# Reading a nanobody interface with a DUF3828 protein

The starting design is a 113-residue nanobody that rests all three of its binding loops, the CDRs, against a DUF3828 domain-containing protein from Enterobacterales.

Target sequence: MRRLFLIAMIFTPLAHAEITAQQQAVKFYNWYIQQAADLKNPLASPNLSRYVESNTYSSLMKAYKADEIDVDYFTKVQNFDDKDWLQHISADKVITDPVCTNVYMTFGQADKKHVSTCFVKEKGEWKIRSVTDIQ

Starting binder: QVQLQESGGGLVQAGGSLRLSCAASGNTSGIYYSGWYRQAPGKEREFVAAIKTDGYSRYADSVKGRFTISRDNAKNTVYLQMNSLKPEDTAVYYCASGLLVYWGQGTQVTVSS

In silico complex, binder last:
Amino acid sequence: MRRLFLIAMIFTPLAHAEITAQQQAVKFYNWYIQQAADLKNPLASPNLSRYVESNTYSSLMKAYKADEIDVDYFTKVQNFDDKDWLQHISADKVITDPVCTNVYMTFGQADKKHVSTCFVKEKGEWKIRSVTDIQ
Amino acid sequence: QVQLQESGGGLVQAGGSLRLSCAASGNTSGIYYSGWYRQAPGKEREFVAAIKTDGYSRYADSVKGRFTISRDNAKNTVYLQMNSLKPEDTAVYYCASGLLVYWGQGTQVTVSS
């Protein structure tokens, strides 16, 4: 009778880290933009380190604490319409080079913003190494 | 470029009130987030309150019920009404806007016992 409960322990094979860099990018930006929409600071969230490569994270935290951030690192804007962006987050294409798996992101519908988000594997997880402004 | 100018700081006795203002100038179109942070000597800057253009607001637990954030969209100005002030509210208060990219110079609030 009690052996029937062992089945639940292997039930979640999809919960382990087989998501693509594209899926991770969409997950990250939904979380990141929602934090801003809720008037929270995602740079102060411990959850940020789950998404960001450790050297990039350390450098970003140093810049944040020194008030040296002139544009948002992940979106490359100084402001955005959160209601428009939350409904229009897309990963358009993925281009792999020797350094990165680059996910090309588009935010918004009325005034679109484009970035390329460089992902690398760190401890088996896709993590952001850098973000490039595309327009 | 956006420039933020704080005003309304000063010296007040415990239990008193102050109203801070943050006027925004320059290219203010598309600014959806505005807020207040504070920094006491020897401490890290901490969140106080923030407001969106639609009036949605959020407060730090330490100021809930005592502080009220508001905005006048026509004047590009954000206000912080601070009531029932305590000595622990003593700090430099900074206005912030955008994705925490725009900061004012700060205004001193000193609450004496």

All structures and outcomes here are computed, and none has been confirmed by experiment. Residues are numbered sequentially along each chain, not by an antibody scheme.

In CDR1, binder Y32 lies against target F80 and D81, while binder Y33 reaches target A36, L39 and D82. CDR2 gathers around target L39 and forms salt bridges with target D82 and K83. CDR3 covers the target loops around D70 and Q78.

Each mutant is compared with the baseline, the best design so far. All replacements are in the binder.

## CDR3 and the neighbouring tyrosines

If V101I were made in CDR3, would you predict a stronger or weaker binder?

Result: Neither; predicted binding is comparable, and V101 stays. Valine already rests against target D70, V71 and Q78. Isoleucine, one carbon larger, keeps these neighbours and also reaches target I69, but the added contact brings no evident benefit.

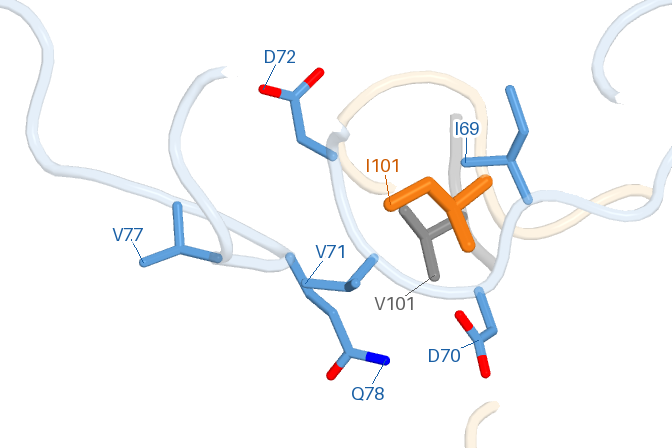
V101I near target I69, D70, V71 and Q78, with the old side chain gray, the new one orange and target residues blue. In every panel, a dashed line is a polar contact in that particular model; the discussion ignores those that don't recur across predictions.

Does Y56A in CDR2, together with G98S in CDR3, strengthen the binder's modelled hold?

Result: No, predicted binding gets far weaker, and both are dropped. Binder Y56 lies against target D38 and L39, while binder G98 only grazes target Q78 and N79. The mutant cannot be placed reliably on the target. Losing the ring that covers target L39 is a plausible cause, but the two replacements cannot be separated.

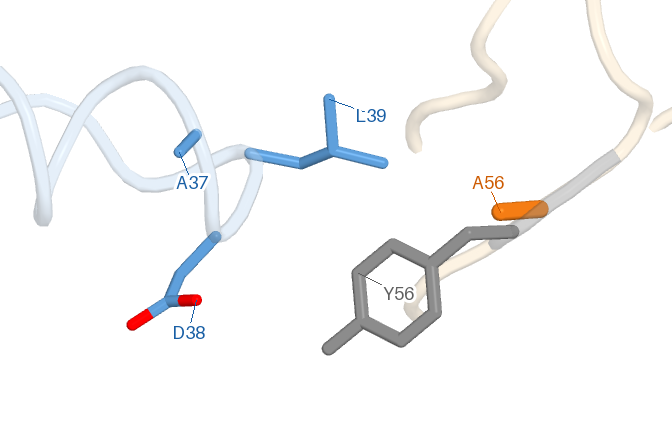
Y56A beside target A37, D38 and L39.

What happens to predicted binding when the binder carries Y33N in CDR1?

Result: It stays level, and the baseline is unchanged. Tyrosine contacts target A36 and L39 and hydrogen-bonds to target D82. The smaller asparagine still meets target L39 and bonds to the backbone of target A36 instead, while binder K52 gains contact with target A37. These gains may offset the lost ring.

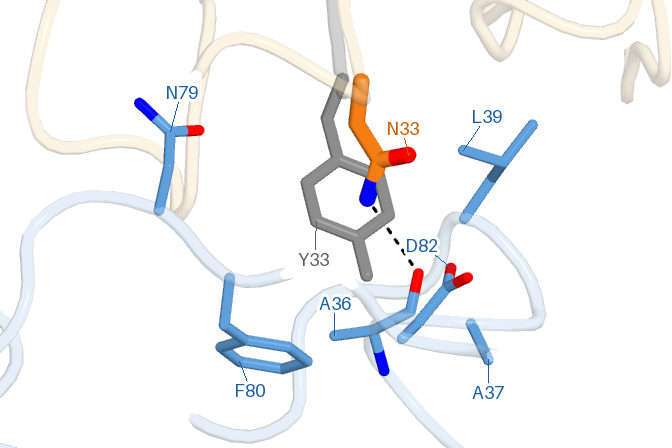
Y33N among target A36, L39 and D82.

Suppose Y102R is introduced at the end of CDR3. What happens to predicted binding?

Result: Computed binding increases, and Y102R enters the baseline. Tyrosine leans on target Q78 and hydrogen-bonds to it, whereas arginine forms a salt bridge with target D70. A long, positive side chain seems well suited to this acidic loop. Elsewhere, binder Y33 gains a backbone hydrogen bond to target N79, and binder L99 trades its packing against target Q78 for target A36.

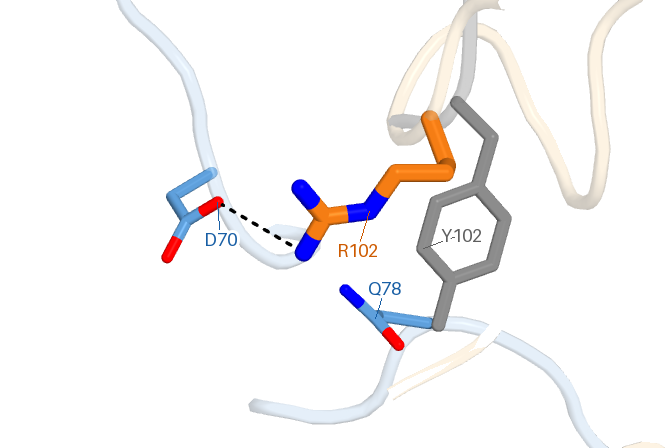
Y102R with target D70 and Q78.

## Around target L39

Would one expect I51V, in CDR2, to bind less well than the baseline?

Result: No, comparable binding is expected, and I51 stays. Both side chains only brush target L39, so trimming one carbon probably matters little. Binder V101 loses contact with target D70 at no apparent cost.

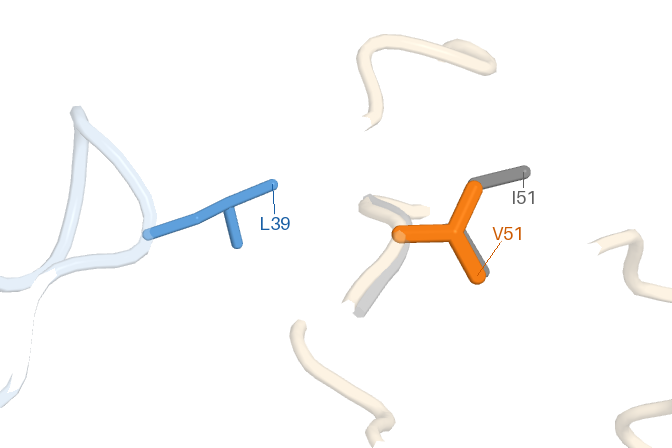
I51V near target L39.

If Y33E in CDR1 and R58Y in CDR2 were made together, would you predict a stronger or weaker binder?

Result: Far weaker in the prediction, so neither is kept. Binder Y33 sits among target A36, L39, F80 and D82. Binder R58 lies along target L39 and K40 and hydrogen-bonds to the backbone of that leucine. No dependable arrangement emerges for the mutant. Glutamate could repel target D82, and tyrosine could forfeit the arginine's bond, but this pair cannot distinguish those explanations.

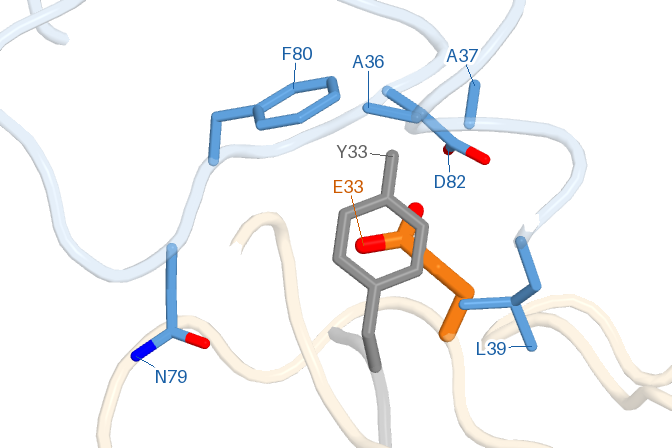
Y33E with target A36, L39, F80 and D82.

Does combining Y33F in CDR1 with V101A in CDR3 strengthen the modelled hold on the target?

Result: Yes, predicted binding strengthens, and both join the baseline. Phenylalanine keeps the ring's contacts and the backbone bond to target N79, giving up the hydrogen bond to target D82. Alanine withdraws from valine's close contact with target D70 and V71. The hydroxyl at binder position 33 and the bulk at 101 thus appear dispensable, but the contacts do not explain the gain, and neither replacement can claim it alone.

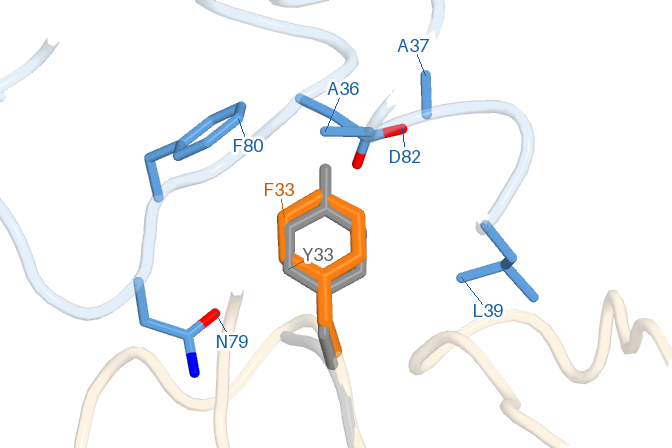
Y33F with target A36, L39, N79, F80 and D82.

What happens to computed binding when the baseline carries R58Y as its only new replacement?

Result: Predicted binding deteriorates sharply, and R58 stays. Again the complex has no trustworthy geometry, and this time one replacement is enough. Arginine's flexible stem can lie along target L39 while the residue donates a hydrogen bond to the target backbone. A rigid tyrosine probably cannot do both. The earlier pair therefore tells us little about Y33E itself.

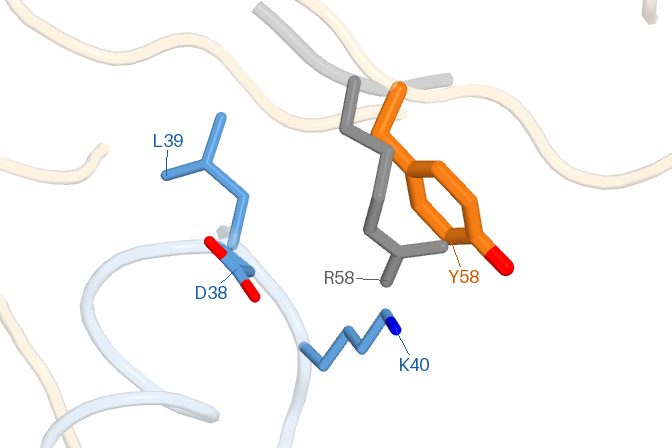
R58Y beside target D38, L39 and K40.

## CDR1 and the target loop at N79

Suppose G30I is introduced in CDR1. What happens to predicted binding?

Result: Modelled binding stays put, as does the baseline. Glycine skims target N79 and F80, and isoleucine only skims the asparagine. A hydrophobic side chain presumably offers little when it has no surface to bury itself against.

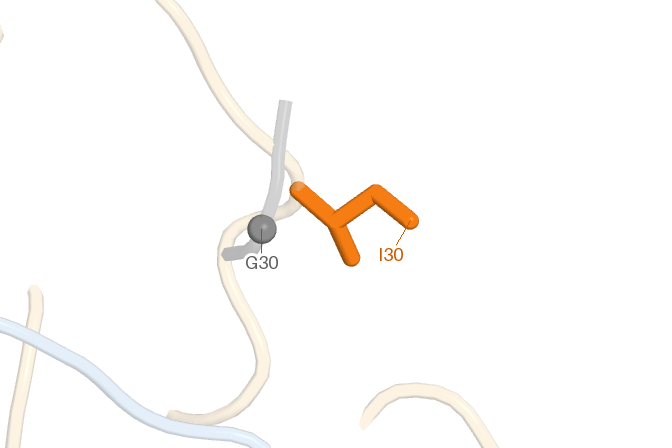
G30I, with no target residue close enough to be drawn.

Is Y32R, further along the binder's CDR1, predicted to bind less well than the baseline?

Result: No, comparable binding is predicted, and tyrosine stays. Arginine preserves the backbone hydrogen bond to target N79 and the contacts with target F80 and D81, adding a salt bridge to that aspartate. Pairing charges means partly stripping them of water, which may cancel the benefit here.

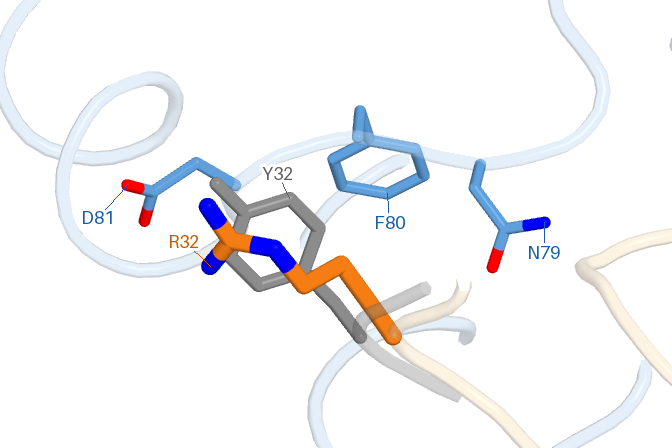
Y32R beside target N79, F80 and D81.

If Y32T were made instead, would you predict a stronger or weaker binder?

Result: Neither; the prediction is much as before, and the baseline stands. Threonine gives up the ring's packing against target F80 and D81 but hydrogen-bonds to the backbone of target F80. All three residues at this position keep the backbone bond to target N79, suggesting that the main chain matters more than the side chain in this arrangement.

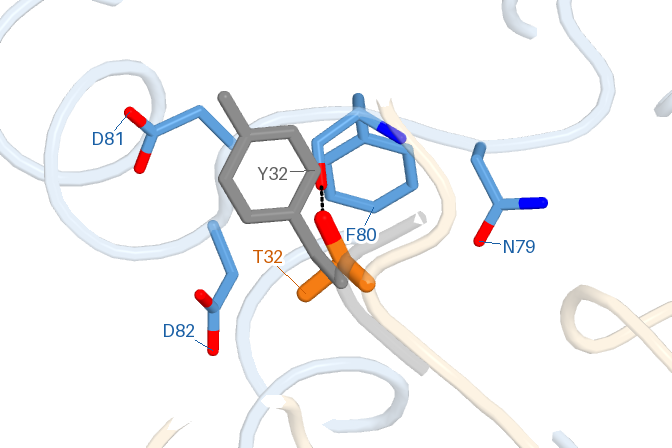
Y32T near target N79, F80, D81 and D82.

## The centre of CDR3 and the interface rim

Does S57K in CDR2, paired with A101Q in CDR3, strengthen the binder's computed hold?

Result: No, predicted binding gets weaker, and both are discarded. Lysine, like serine, hardly meets target L39. Alanine lightly touches target I69, D70, V71 and Q78, whereas glutamine finds no consistent partner. Binder Q1 gains a hydrogen bond to target Q78. These small changes neither explain the decline nor show which replacement causes it.

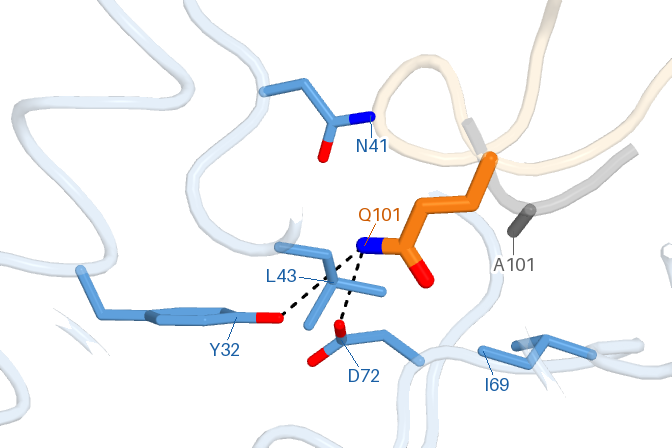
A101Q near target N41, L43, I69 and D72, with the old binder laid onto the new pose.

What happens to modelled binding when CDR3 carries G98I?

Result: Predicted binding improves greatly, and G98I joins the baseline. Glycine has only glancing contact with target Q78 and N79. Isoleucine settles against target N41, and the whole binder shifts. Binder V2 gains a backbone hydrogen bond to target D70, and binder N27 and T28 gain hydrogen bonds to target Q78. In exchange, binder Y32 and F33 lose their backbone bonds to target N79, and the tyrosine leaves target D81.

Replacing flexible glycine with a branched side chain both fills space and restricts the loop. The benefit probably comes from the new seating as well as the local contact.

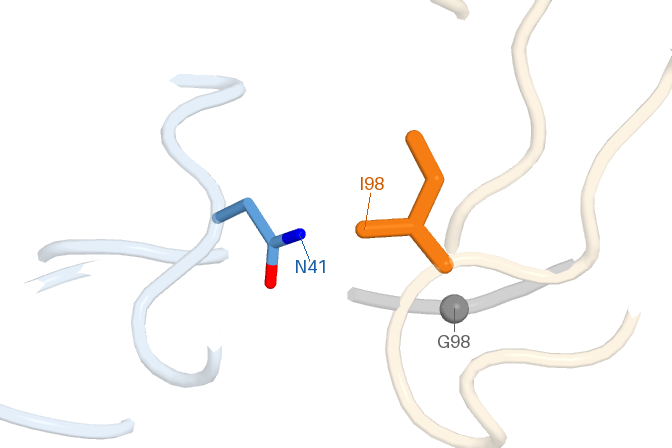
G98I beside target N41, with the old binder laid onto the new pose.

Suppose S57I is now introduced in CDR2. What happens to predicted binding?

Result: Computed binding decreases steeply, so S57 stays. Either residue scarcely reaches target L39, yet the binder moves. Its V2, N27 and T28 lose their hydrogen bonds to target D70 and Q78, while binder Y32 returns to target N79 and D81 and binder F33 to target F80. The lost seating may account for the decline, though the local contacts do not reveal why it is lost.

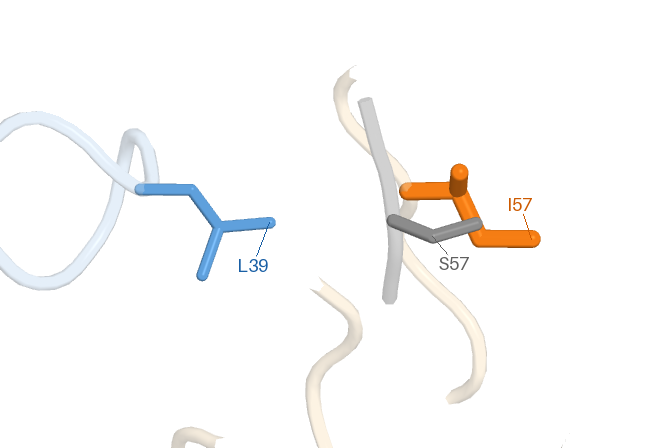
S57I near target L39.

Would one expect L99Y, in CDR3, to bind less well than the baseline?

Result: Yes, predicted binding is far weaker, and L99 stays. Leucine nestles among target A36, P42 and D72. Tyrosine keeps those neighbours and adds the target's own Y32 and F80, but the binder shifts and its V2, N27 and T28 lose their hydrogen bonds. Gains at target A37, L39 and D81 do not compensate. The ring may be too large for the seating that leucine allows.

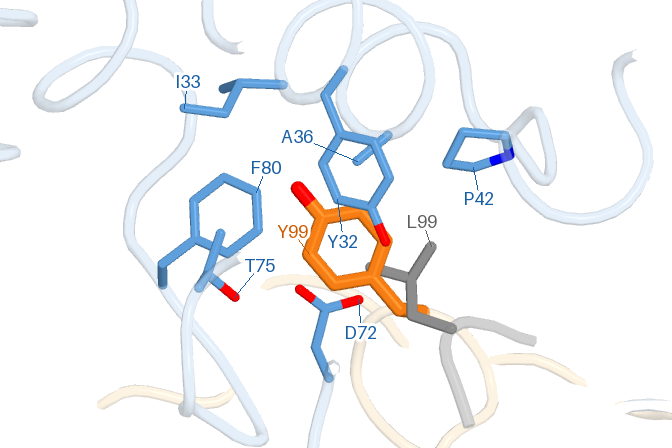
L99Y among target Y32, A36, P42, D72 and F80.

If G30N were made in CDR1, would you predict a stronger or weaker binder?

Result: Neither; predicted binding is comparable, and G30 stays. Glycine brushes target Q78 and N79, while asparagine makes a backbone hydrogen bond to the latter. Binder S29 also gains a bond to target Q78, and binder L99 reaches target F80. As with G30I, the position seems tolerant but offers little to gain.

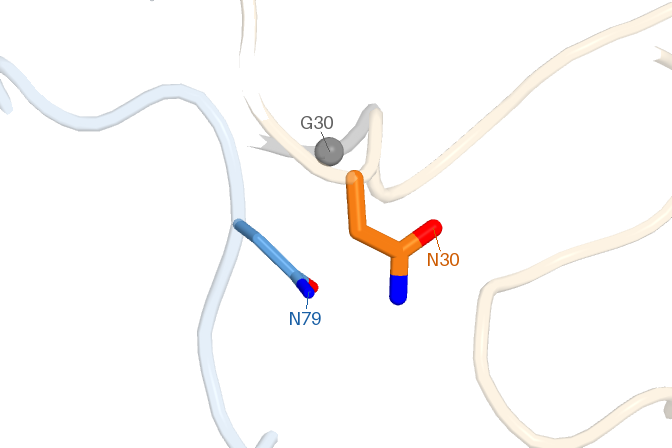
G30N beside target N79.

Does L99I, in CDR3, strengthen the predicted hold on the target?

Result: No, modelled binding gets far weaker, and leucine is retained. Isoleucine leaves target A36, P42 and D72 for target Q78 and F80. The binder shifts, again losing the hydrogen bonds from its V2, N27 and T28 as its Y32 and F33 recover earlier contacts. Isoleucine matches leucine in size but branches closer to the backbone. Taken with L99Y, this suggests that the site depends on shape as well as hydrophobicity.

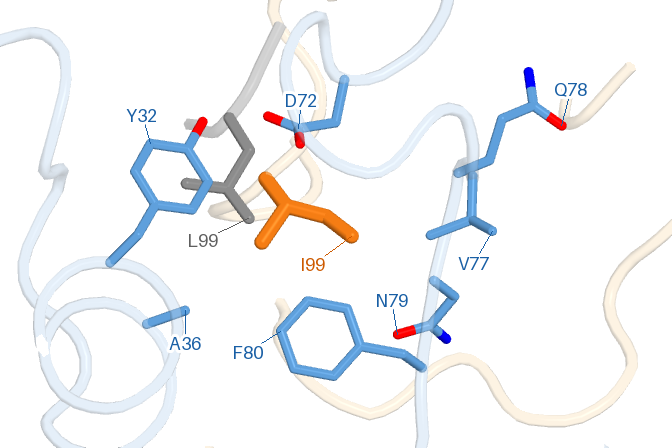
L99I with target A36, D72, Q78 and F80.

## The whole interface

The best design carries Y33F, G98I, V101A and Y102R. It is predicted to bind far better than the starting design, and its interface is modelled with confidence.

Final binder: QVQLQESGGGLVQAGGSLRLSCAASGNTSGIYFSGWYRQAPGKEREFVAAIKTDGYSRYADSVKGRFTISRDNAKNTVYLQMNSLKPEDTAVYYCASILLARWGQGTQVTVSS

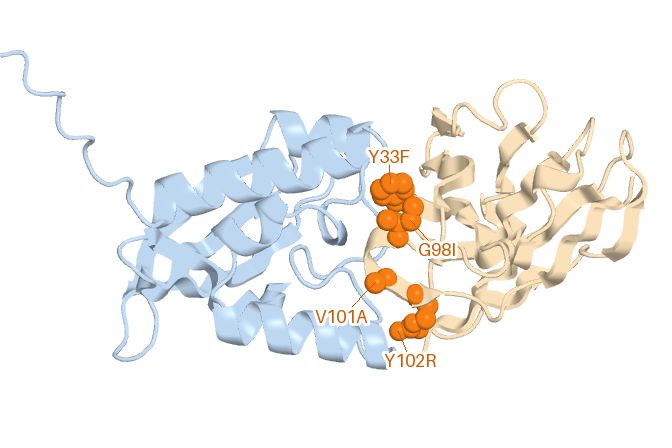
The final complex, with the target pale blue, the binder pale orange and side chains that differ from the start as orange spheres.

## What this target wants from a binder

At the target's acidic loop, the predictions favor a long, positive side chain. Binder R102 ends up forming salt bridges with target D67 and D70 and hydrogen bonds to the backbone of target D67 and I69. Charge pairing is not rewarded everywhere, since a bridge to target D81 makes no clear difference.

In the middle of CDR3, they favor hydrophobic residues of particular shapes: binder I98 against target N41, and binder L99 among target A36, P42 and D72. This combination accompanies the seating in which binder V2 bonds to target D70 and CDR1 bonds to target Q78. Every mutant that loses this seating is predicted to bind far less well.

Around target L39, they favor keeping binder R58 and, less certainly, the ring of binder Y56. Phenylalanine at binder position 33 and a small alanine at 101 are supported only as a pair. Binder K52 forms a salt bridge with target D82 in both the starting and final designs, though no mutant tests it. Binder positions 30 and 32 tolerate the replacements tried, but position 32 is tested only before the shift that gives it new partners.

The predictions argue against tyrosine at binder position 58, tyrosine or isoleucine at 99, and isoleucine at 57, where the small serine is worth keeping despite its slight contact. Above all, they favor preserving how the loops sit together over adding contacts at any one residue.